The target was an HMA (heavy-metal-associated) domain-containing protein from Ornithinibacillus halophilus. The site lay mainly on two helices, where charged side chains surround a few nonpolar ones.

Target sequence: MAHCILTRKMTLFIKQGGKKMKETTIFVKEAVEELSIQKIEKTLMDQDGIERVLIDTDDGEIKIHYNEKHINHEQLIVVLEERGFHLN

Starting antibody Fv: VH: EVQLQQSGPELVKPGASVKMSCKASGYTFTSKFMHWVKQKPGQGLEWIGYIDPENGNIKYNEKFKGKATLTSDKSSSTAYMELSSLASEDSAVYYCARVTKSNGFDYWGQGTLVTVSA VL: NIMMTQSPSSLAVSAGEKVTMSCKSSQSLLYSRIQKDLLAWYQQKPGQSPKLLIYWASNRESGVPDRFTGSGSGTDFTLTISSVQAEDLAVYYCHQSYTLPTFGGGTKLEIK

A model of the two together, with the target as the first chain:
């Protein structure tokens, strides 16, 4: 049986930073539109402790690499919702 | 080091307006909402409203609509509040406060004292 | 609008004693998406601006001494100071951010 590889469009945003990071995943409804992707990237990358943001523009999956001493998963949810984004 | 530096005290007459400032430093100004809080002498805290410095979006406590006007200037990292049609009830200390990503106000300005005297 | 009720309005204790104070909200503050109560505690010393002590009901802000403990959930919250010190003379406010922010009326702590 041939493996079917689902092709996702991934956008990577990188900030200078730390060595060991945690990873979390948040689905954002708006992360499939170019203008909204730019706003999401700015919102997340403006936070202390964010090293890397990977956005799958097909389904709005956002993988975030972060330093837990500066920010955590629950705070990332708060930040995104404060800016009006809808999380799944 | 995060700092919120507010403008100095104001002594004004009834019916006048005053515009106070809150200059932010030590963080990306547009990354966090700026809130304003009123405290009458010897009394508790009352929320006035917030501004999103990124896009200028504002939310007011209904009690302060028409009384307070919030603005900000990205280039100077400064938030402003104007109080209009001042009356004795408006005599208070007014604080700016930054909201944290944990929903609290983690940094406050030193306060601007407004005194309305006939 | 969510009403916040603090009690007592004031209290006085000796240094070293344990203090508890109450904050009650008219609605649950539990935000299910993050499983946190959107309740904060502030300390305001005489002549100073408020200082954040506790966020999400029980999380101490960086630099806050461990004698300060927040507890409770839903509509009932408590701030505890395990061994009160002279510098703890202040008014303590609770604050909800589940909706548009509102504050409790404050609890004034005096040291005998």
């Amino acid at each position: 049986m041939a493996h079917c590889i689902l092709t996702r469009k991934m956008t990577l945003f990188i900030k200078q930073g730390g060595k060991k990071m945690k990873e979390t995943t948040i689905f954002v409804k708006e992360a499939v539109e170019e203008l909204s992707i730019q706003k999401i990237e700015k919102t997340l990358m403006d936070q202390d402790g964010i090293e890397r943001v990977l956005i799958d523009t097909d389904d709005g999956e956002i993988k975030i690499h972060y330093n837990e001493k500066h920010i955590n998963h629950e705070q990332l949810i708060v930040v995104l919702e404060e800016r009006g984004f809808h999380l799944n | 080091e995060v700092q919120l530096q507010q403008s100095g005290p104001e002594l004004v007459k009834p019916g006048a307006s005053v515009k106070m400032s809150c200059k932010a430093s030590g963080y990306t100004f547009t990354s966090k909402f700026m809130h304003w809080v009123k405290q009458k002498p010897g009394q508790g805290l009352e929320w006035i409203g917030y501004i999103d410095p990124e896009n200028g979006n504002i939310k007011y406590n209904e009690k302060f609509k028409g009384k307070a006007t919030l603005t900000s200037d990205k280039s100077s990292s400064t938030a402003y509040m104007e109080l209009s049609s001042l009356a004795s009830e408006d005599s208070a200390v007014y604080y700016c406060a930054r909201v944290t990503k944990s929903n609290g106000f983690d940094y406050w300005g030193q306060g601007t004292l407004v005194t309305v005297s006939a | 609008n969510i009403m916040m009720t603090q009690s007592p309005s004031s209290l006085a204790v000796s240094a070293g004693e344990k203090v508890t104070m109450s904050c009650k909200s008219s609605q649950s503050l539990l935000y299910s998406r993050i499983q946190k109560d959107l309740l904060a505690w502030y300390q305001q010393k005489p002549g100073q601006s408020p200082k954040l002590l506790i966020y999400w009901a029980s999380n101490r802000e960086s630099g806050v001494p461990d004698r300060f403990t927040g507890s409770g959930s839903g509509t009932d919250f408590t701030l505890t100071i395990s061994s009160v010190q002279a510098e703890d003379l202040a008014v303590y406010y609770c604050h909800q951010s589940y909706t548009l922010p509102t504050f409790g009326g404050g609890t004034k702590l005096e040291i005998k």

Residues are numbered sequentially along each chain. H: and L: mark the antibody's heavy and light chains, and unprefixed residues belong to the target. No measurements enter this account: structures and outcomes alike were computed. Each variant was made from, and compared with, the parent sequence, meaning the best design up to that point.

## Variant 1: L:K36P

In CDR-L1, L:Lys36 lay against Glu74. The proline variant was predicted to lose much strength and was set aside. No reliable complex emerged. Proline may have distorted the loop, besides removing a positive charge beside an acid.

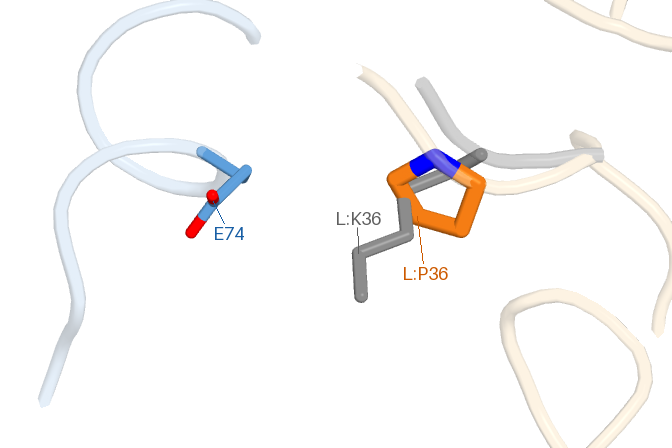
L:K36P near Glu74, overlaid on the parent pose, with the old side chain gray, the new one orange and target residues blue. Dashes in these pictures mark polar contacts in a single prediction; a bond that most other predictions lack is treated as absent in the text.

## Variant 2: H:K32R + H:N55D

H:Lys32 in CDR-H1 hydrogen-bonded to Gln47, while H:Asn55 in CDR-H2 had no lasting contact. The pair was predicted to strengthen binding and entered the parent sequence. H:Arg32 only grazed Gln47 and Arg83, H:Asp55 still lacked a steady partner, and H:Asp52 gained packing against Arg83. These contacts did not clearly explain the gain.

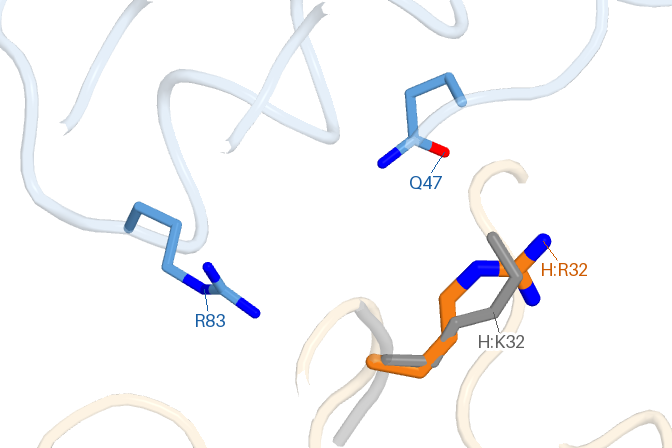
H:K32R with Gln47 and Arg83.

## Variant 3: H:F33L + L:I34F

H:Phe33 in CDR-H1 rested on Glu82 and Arg83, and L:Ile34 in CDR-L1 on Glu74 and Ile77. The changes appeared highly detrimental to predicted binding and were dropped. The antibody found no dependable placement. Shrinking one nonpolar side chain or enlarging the other could have spoiled the fit.

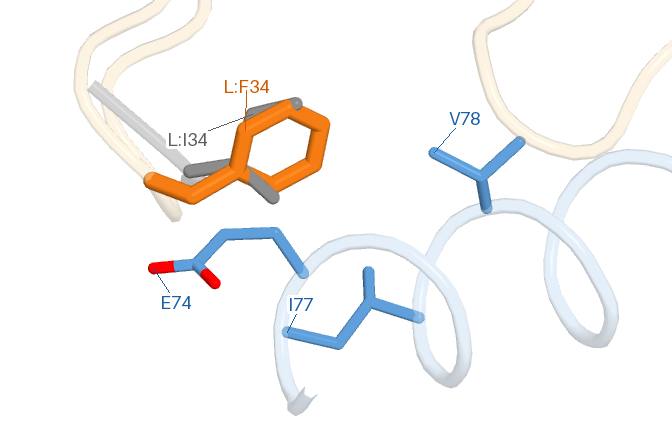
L:I34F with Glu74, Ile77 and Val78.

## Variant 4: H:K101S

H:Lys101 in CDR-H3 packed against Ile71 and Gln75. The computed verdict for binding was improvement, and serine joined the parent sequence. It touched only Gln75. A short polar group may have settled against the helix more cheaply than a long, flexible, charged one.

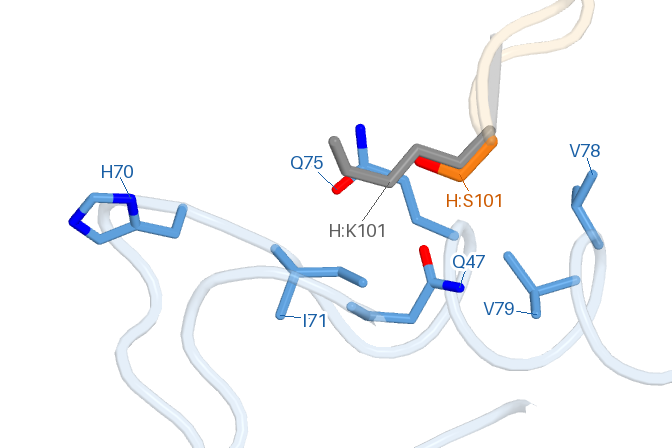
H:K101S with His70, Ile71 and Gln75.

## Variant 5: H:T30S + L:R33Y

The backbone of H:Thr30 in CDR-H1 hydrogen-bonded to Arg83. L:Arg33 in CDR-L1 lay across Ile77 and Leu87 and formed a salt bridge with Glu81. The model suggested that the pair severely hindered recognition, so it was discarded. The binding mode became uncertain. A rigid, neutral ring might fit poorly where arginine had reached, although the heavy-chain change could also have been responsible.

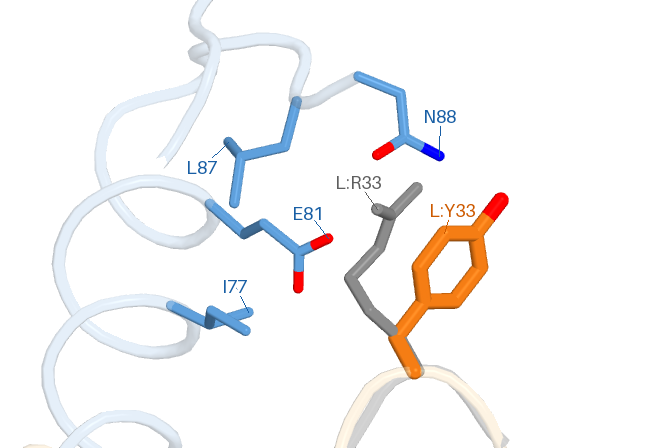
L:R33Y, overlaid on the parent pose, with Ile77, Glu81 and Leu87.

## Variant 6: H:E54T + L:Y31L

H:Glu54 in CDR-H2 packed and paired its charge with Lys42, while L:Tyr31 in CDR-L1 packed and hydrogen-bonded with Glu81. The modelled interaction lost strength, and the parent sequence stood. H:Thr54 still touched Lys42, but L:Leu31, lacking a hydroxyl, scarcely reached Glu81. CDR-H1 gained hydrogen bonds to Asp46 and Gln47, whereas H:Thr30 and H:Asp52 let go of Arg83. The losses at Glu81 and Arg83 plausibly outweighed the gains.

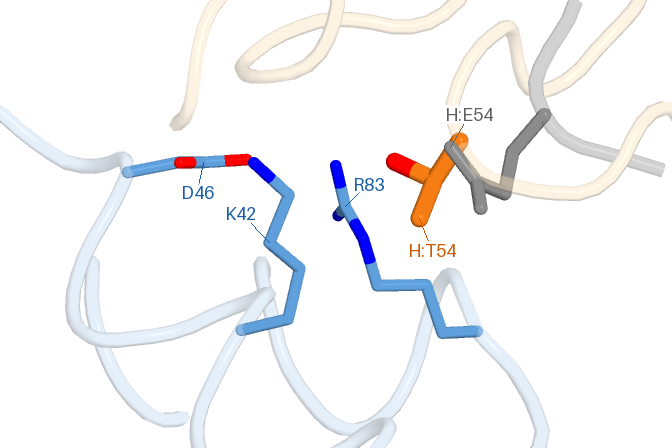
H:E54T with Lys42, Asp46 and Arg83.

## Variant 7: H:N103W

H:Asn103 in CDR-H3 sat against Val78. Tryptophan was predicted to weaken binding greatly and was not kept. It touched Val78 and Glu82 and hydrogen-bonded to the latter. However, the hydrogen bond to Gln75 passed from H:Ser102 to H:Ser101, and H:Asp52 lost its packing on Arg83. The bulky ring may have bought its contacts by displacing its neighbors.

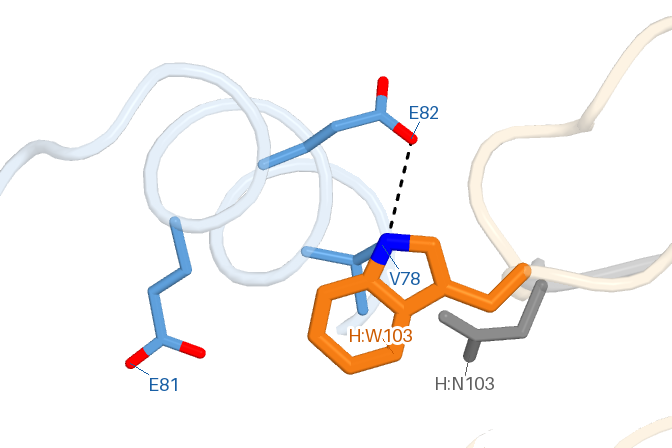
H:N103W with Val78, Glu81 and Glu82.

## Variant 8: H:R32Y + H:D55R

In the current parent sequence, H:Arg32 hydrogen-bonded to Gln47 and H:Asp55 formed a salt bridge with Lys39. Replacing both appeared very damaging to computed binding, and neither change was retained. No convincing complex formed. Reversing the charge beside Lys39 probably introduced repulsion, though the tyrosine's share was unknown.

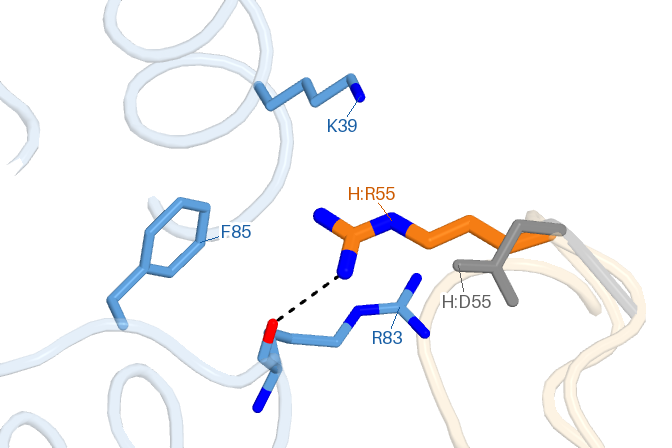
H:D55R with Lys39, Arg83 and Phe85.

## Variant 9: L:I34K

L:Ile34 covered Glu74 and Ile77. With lysine there, the predicted verdict was severe impairment, and isoleucine stayed. The antibody could not be placed reliably. Despite the nearby acid, this position seemed to need compact nonpolar packing more than a complementary charge.

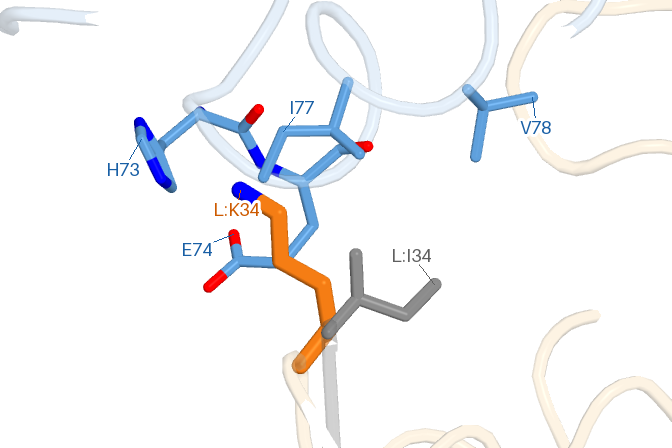
L:I34K, overlaid on the parent pose, with Glu74, Ile77 and Val78.

## Variant 10: H:S31Y + H:F33L

In CDR-H1, H:Ser31 touched Asp46, and H:Phe33 lay on Glu82 and Arg83. The model suggested that these changes greatly hindered recognition, and they were abandoned. Both new residues kept those partners. H:Asp52 even gained a salt bridge to Lys39, while H:Asn103 and L:Arg33 hydrogen-bonded to Glu82 and the Asn88 backbone, respectively. The contacts left the decline unexplained, although H:F33L had now featured in two poor variants.

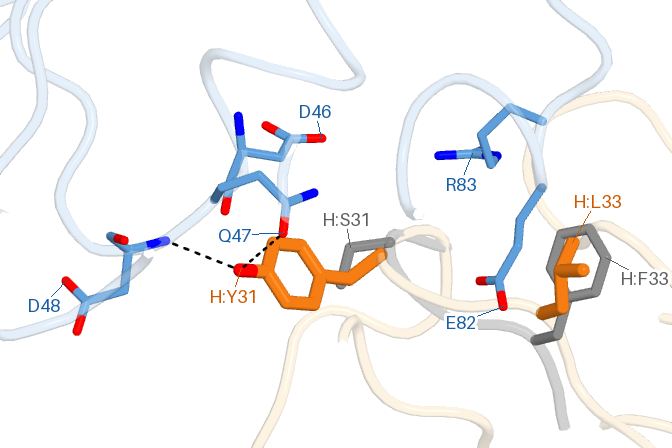
H:S31Y + H:F33L with Asp46, Glu82 and Arg83.

## Variant 11: H:F33Y

This change added only a hydroxyl to the ring lying on Glu82 and Arg83. The predicted interaction lost much of its strength, so phenylalanine remained. No trustworthy pose was found. Together with the leucine variants, this suggested a snug fit that favored an unadorned aromatic ring.

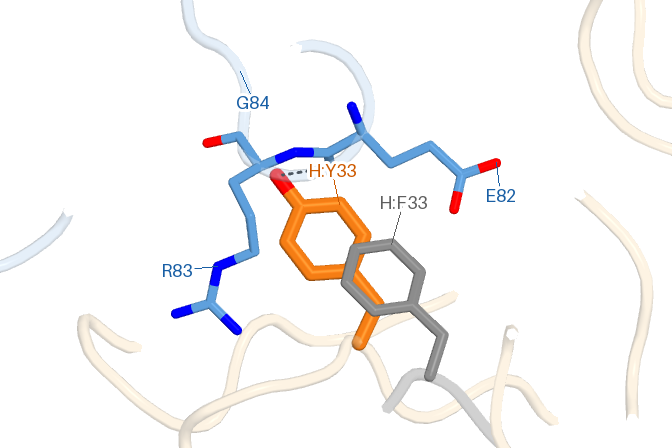
H:F33Y with Glu82, Arg83 and Gly84.

## Variant 12: L:Y31I

L:Tyr31 offered Glu81 both a ring and a hydrogen bond. Isoleucine was predicted to weaken binding sharply and was rejected. The complex became ill-defined. Like leucine earlier, isoleucine lacked tyrosine's reach and hydroxyl, which probably mattered for engaging the carboxylate.

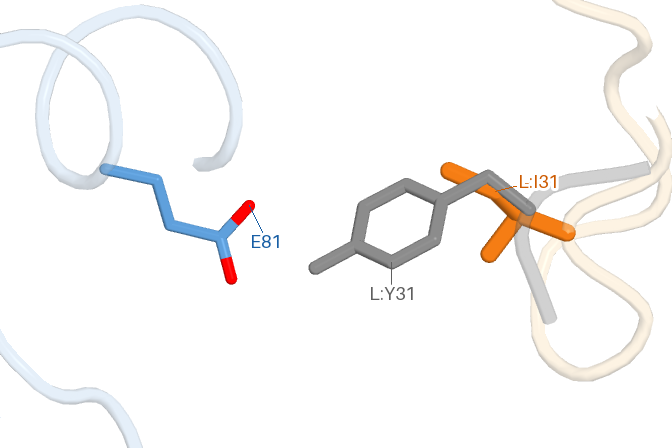
L:Y31I, overlaid on the parent pose, with Glu81.

## Variant 13: H:N103P

H:Asn103 made its modest contact with Val78. Proline appeared strongly detrimental to modelled binding and was not carried forward. It yielded no credible pose, perhaps because its constrained backbone and missing amide hydrogen reshaped CDR-H3.

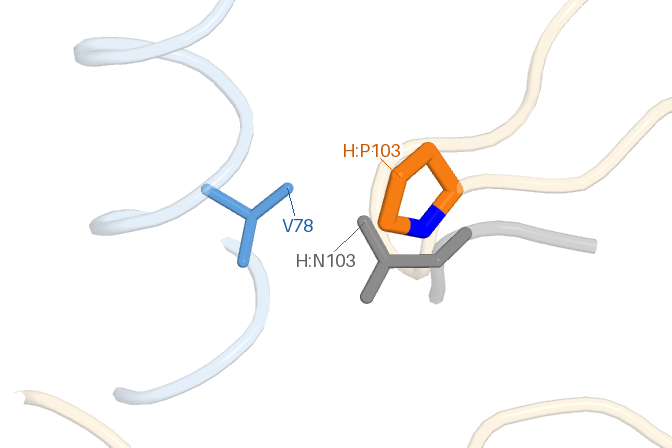
H:N103P with Val78.

## Variant 14: H:E54L

H:Glu54 lay along Lys42 and formed a salt bridge with it. For leucine, the computed verdict was improvement, and it entered the parent sequence. H:Leu54 packed against Lys39, Lys42 and Arg83. In CDR-H1, H:Thr28 now touched Asp46, H:Thr30 hydrogen-bonded to it, and the H:Ser31 backbone bonded to Gln47.

Lysine and arginine have hydrocarbon stems, and covering three of them was apparently worth more than one ion pair. The smaller threonine, tried earlier alongside another change, had reached only Lys42.

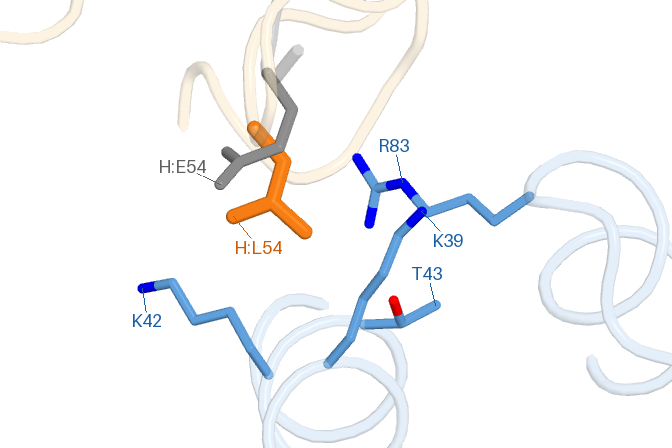
H:E54L with Lys39, Lys42 and Arg83.

## Variant 15: H:N103G

By now H:Asn103 only brushed Val78. The model suggested that glycine severely hindered recognition, and asparagine was retained. H:Gly103 had no stable contact, and H:Ser102 lost its hydrogen bond to Gln75. With tryptophan and proline also faring badly, asparagine seemed to matter chiefly for the loop's shape.

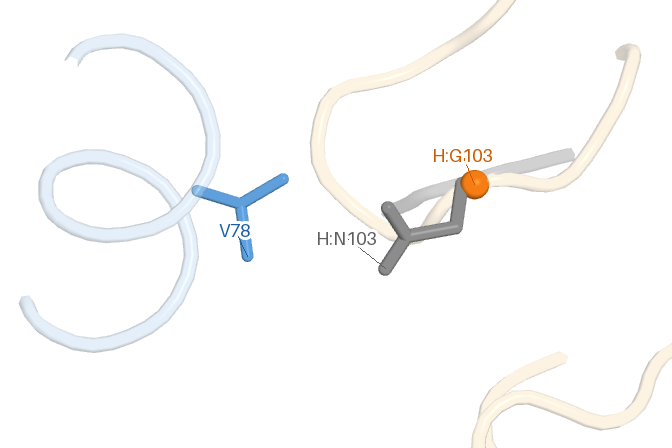
H:N103G with Val78.

## Variant 16: H:T100S + H:S102Y

In CDR-H3, H:Thr100 had no steady target contact and H:Ser102 hydrogen-bonded to Gln75. The predicted interaction gained strength, and both changes joined the parent sequence. H:Ser100 still had no regular partner, H:Tyr102 packed on Gln75, and H:Ser101 took over the hydrogen bond. Adding aromatic packing while preserving that bond was a plausible benefit, though neither change was tested alone.

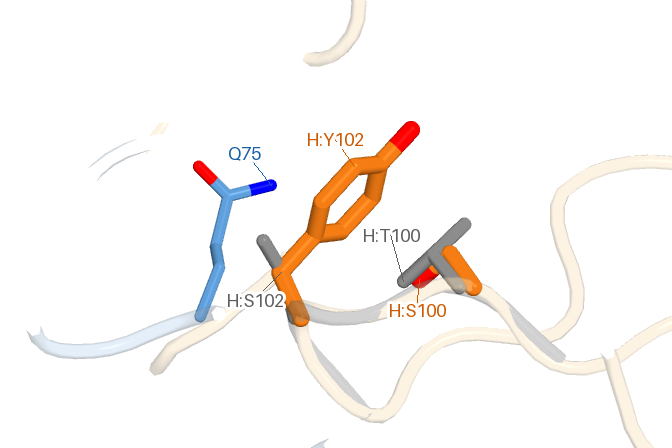
H:T100S + H:S102Y with Gln75.

## Variant 17: H:T30D + L:R33S

H:Thr30 hydrogen-bonded to Asp46 and, through its backbone, to Arg83. L:Arg33 packed on Ile77 and Leu87, paired with Glu81 and bonded to the Leu87 backbone. The changes were predicted to leave binding about the same, so the parent sequence stood.

H:Asp30 kept the backbone bond and gained a salt bridge to Lys42, but sat near the like charge of Asp46. L:Ser33 made only a hydrogen bond to Glu81. H:Thr28 lost its contact with Asp46, and H:Ser31 its bond to Gln47. Gains and losses may have cancelled.

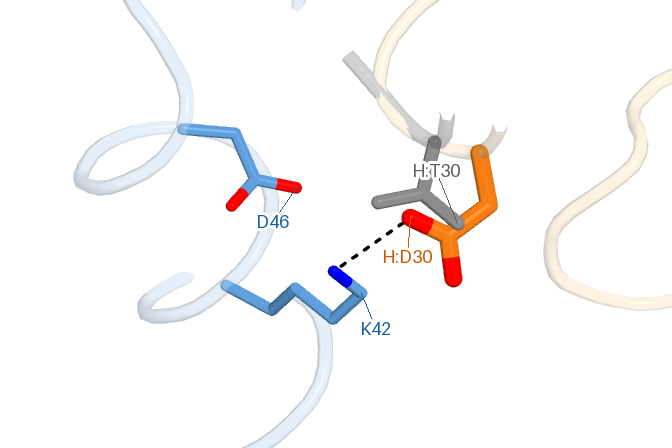
H:T30D with Lys42 and Asp46.

## The resulting design

The best design carried H:K32R + H:E54L + H:N55D + H:T100S + H:K101S + H:S102Y, with the light chain unchanged. It was predicted to bind far better than the starting antibody, through a confidently modelled interface.

Final sequence: VH: EVQLQQSGPELVKPGASVKMSCKASGYTFTSRFMHWVKQKPGQGLEWIGYIDPLDGNIKYNEKFKGKATLTSDKSSSTAYMELSSLASEDSAVYYCARVSSYNGFDYWGQGTLVTVSA VL: NIMMTQSPSSLAVSAGEKVTMSCKSSQSLLYSRIQKDLLAWYQQKPGQSPKLLIYWASNRESGVPDRFTGSGSGTDFTLTISSVQAEDLAVYYCHQSYTLPTFGGGTKLEIK

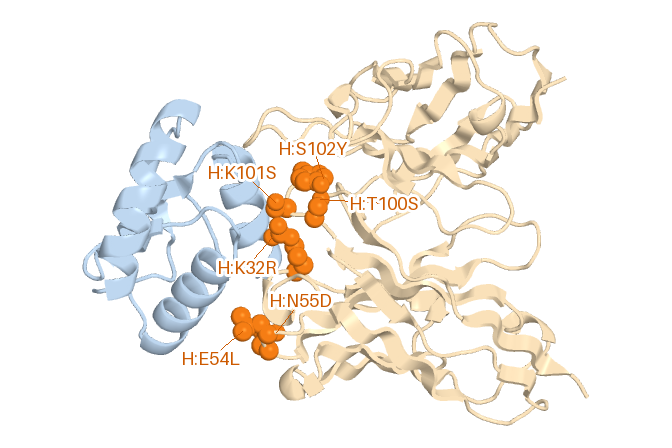
The final complex, with the target pale blue, the antibody pale orange and the side chains that differ from the start as orange spheres.

## What the target wanted

Around Lys39, Lys42 and Arg83, the predictions favored nonpolar packing flanked by acids: H:Leu54 on the stems, H:Asp52 paired with Arg83 and H:Asp55 with Lys39. Beside these, H:Phe33 covered Glu82 and Arg83, while H:Thr30, H:Ser31 and H:Arg32 supplied hydrogen bonds to Asp46 and Gln47.

At Gln75 they favored a small polar H:Ser101 next to an aromatic H:Tyr102, with H:Asn103 probably supporting the loop. In the light chain they favored the hydroxyl and ring of L:Tyr31 at Glu81 and the compact L:Ile34 on Glu74 and Ile77. L:Arg33 made many contacts, yet serine was tolerated there in one paired change.

The predictions disfavored proline at L:36, aliphatic replacements for L:Tyr31, lysine at L:34, even a small addition to H:Phe33, and tryptophan, proline or glycine at H:103. Less certainly, they disfavored a positive charge facing Lys39. Close fit and preserved loop shape seemed to count for more than additional contacts.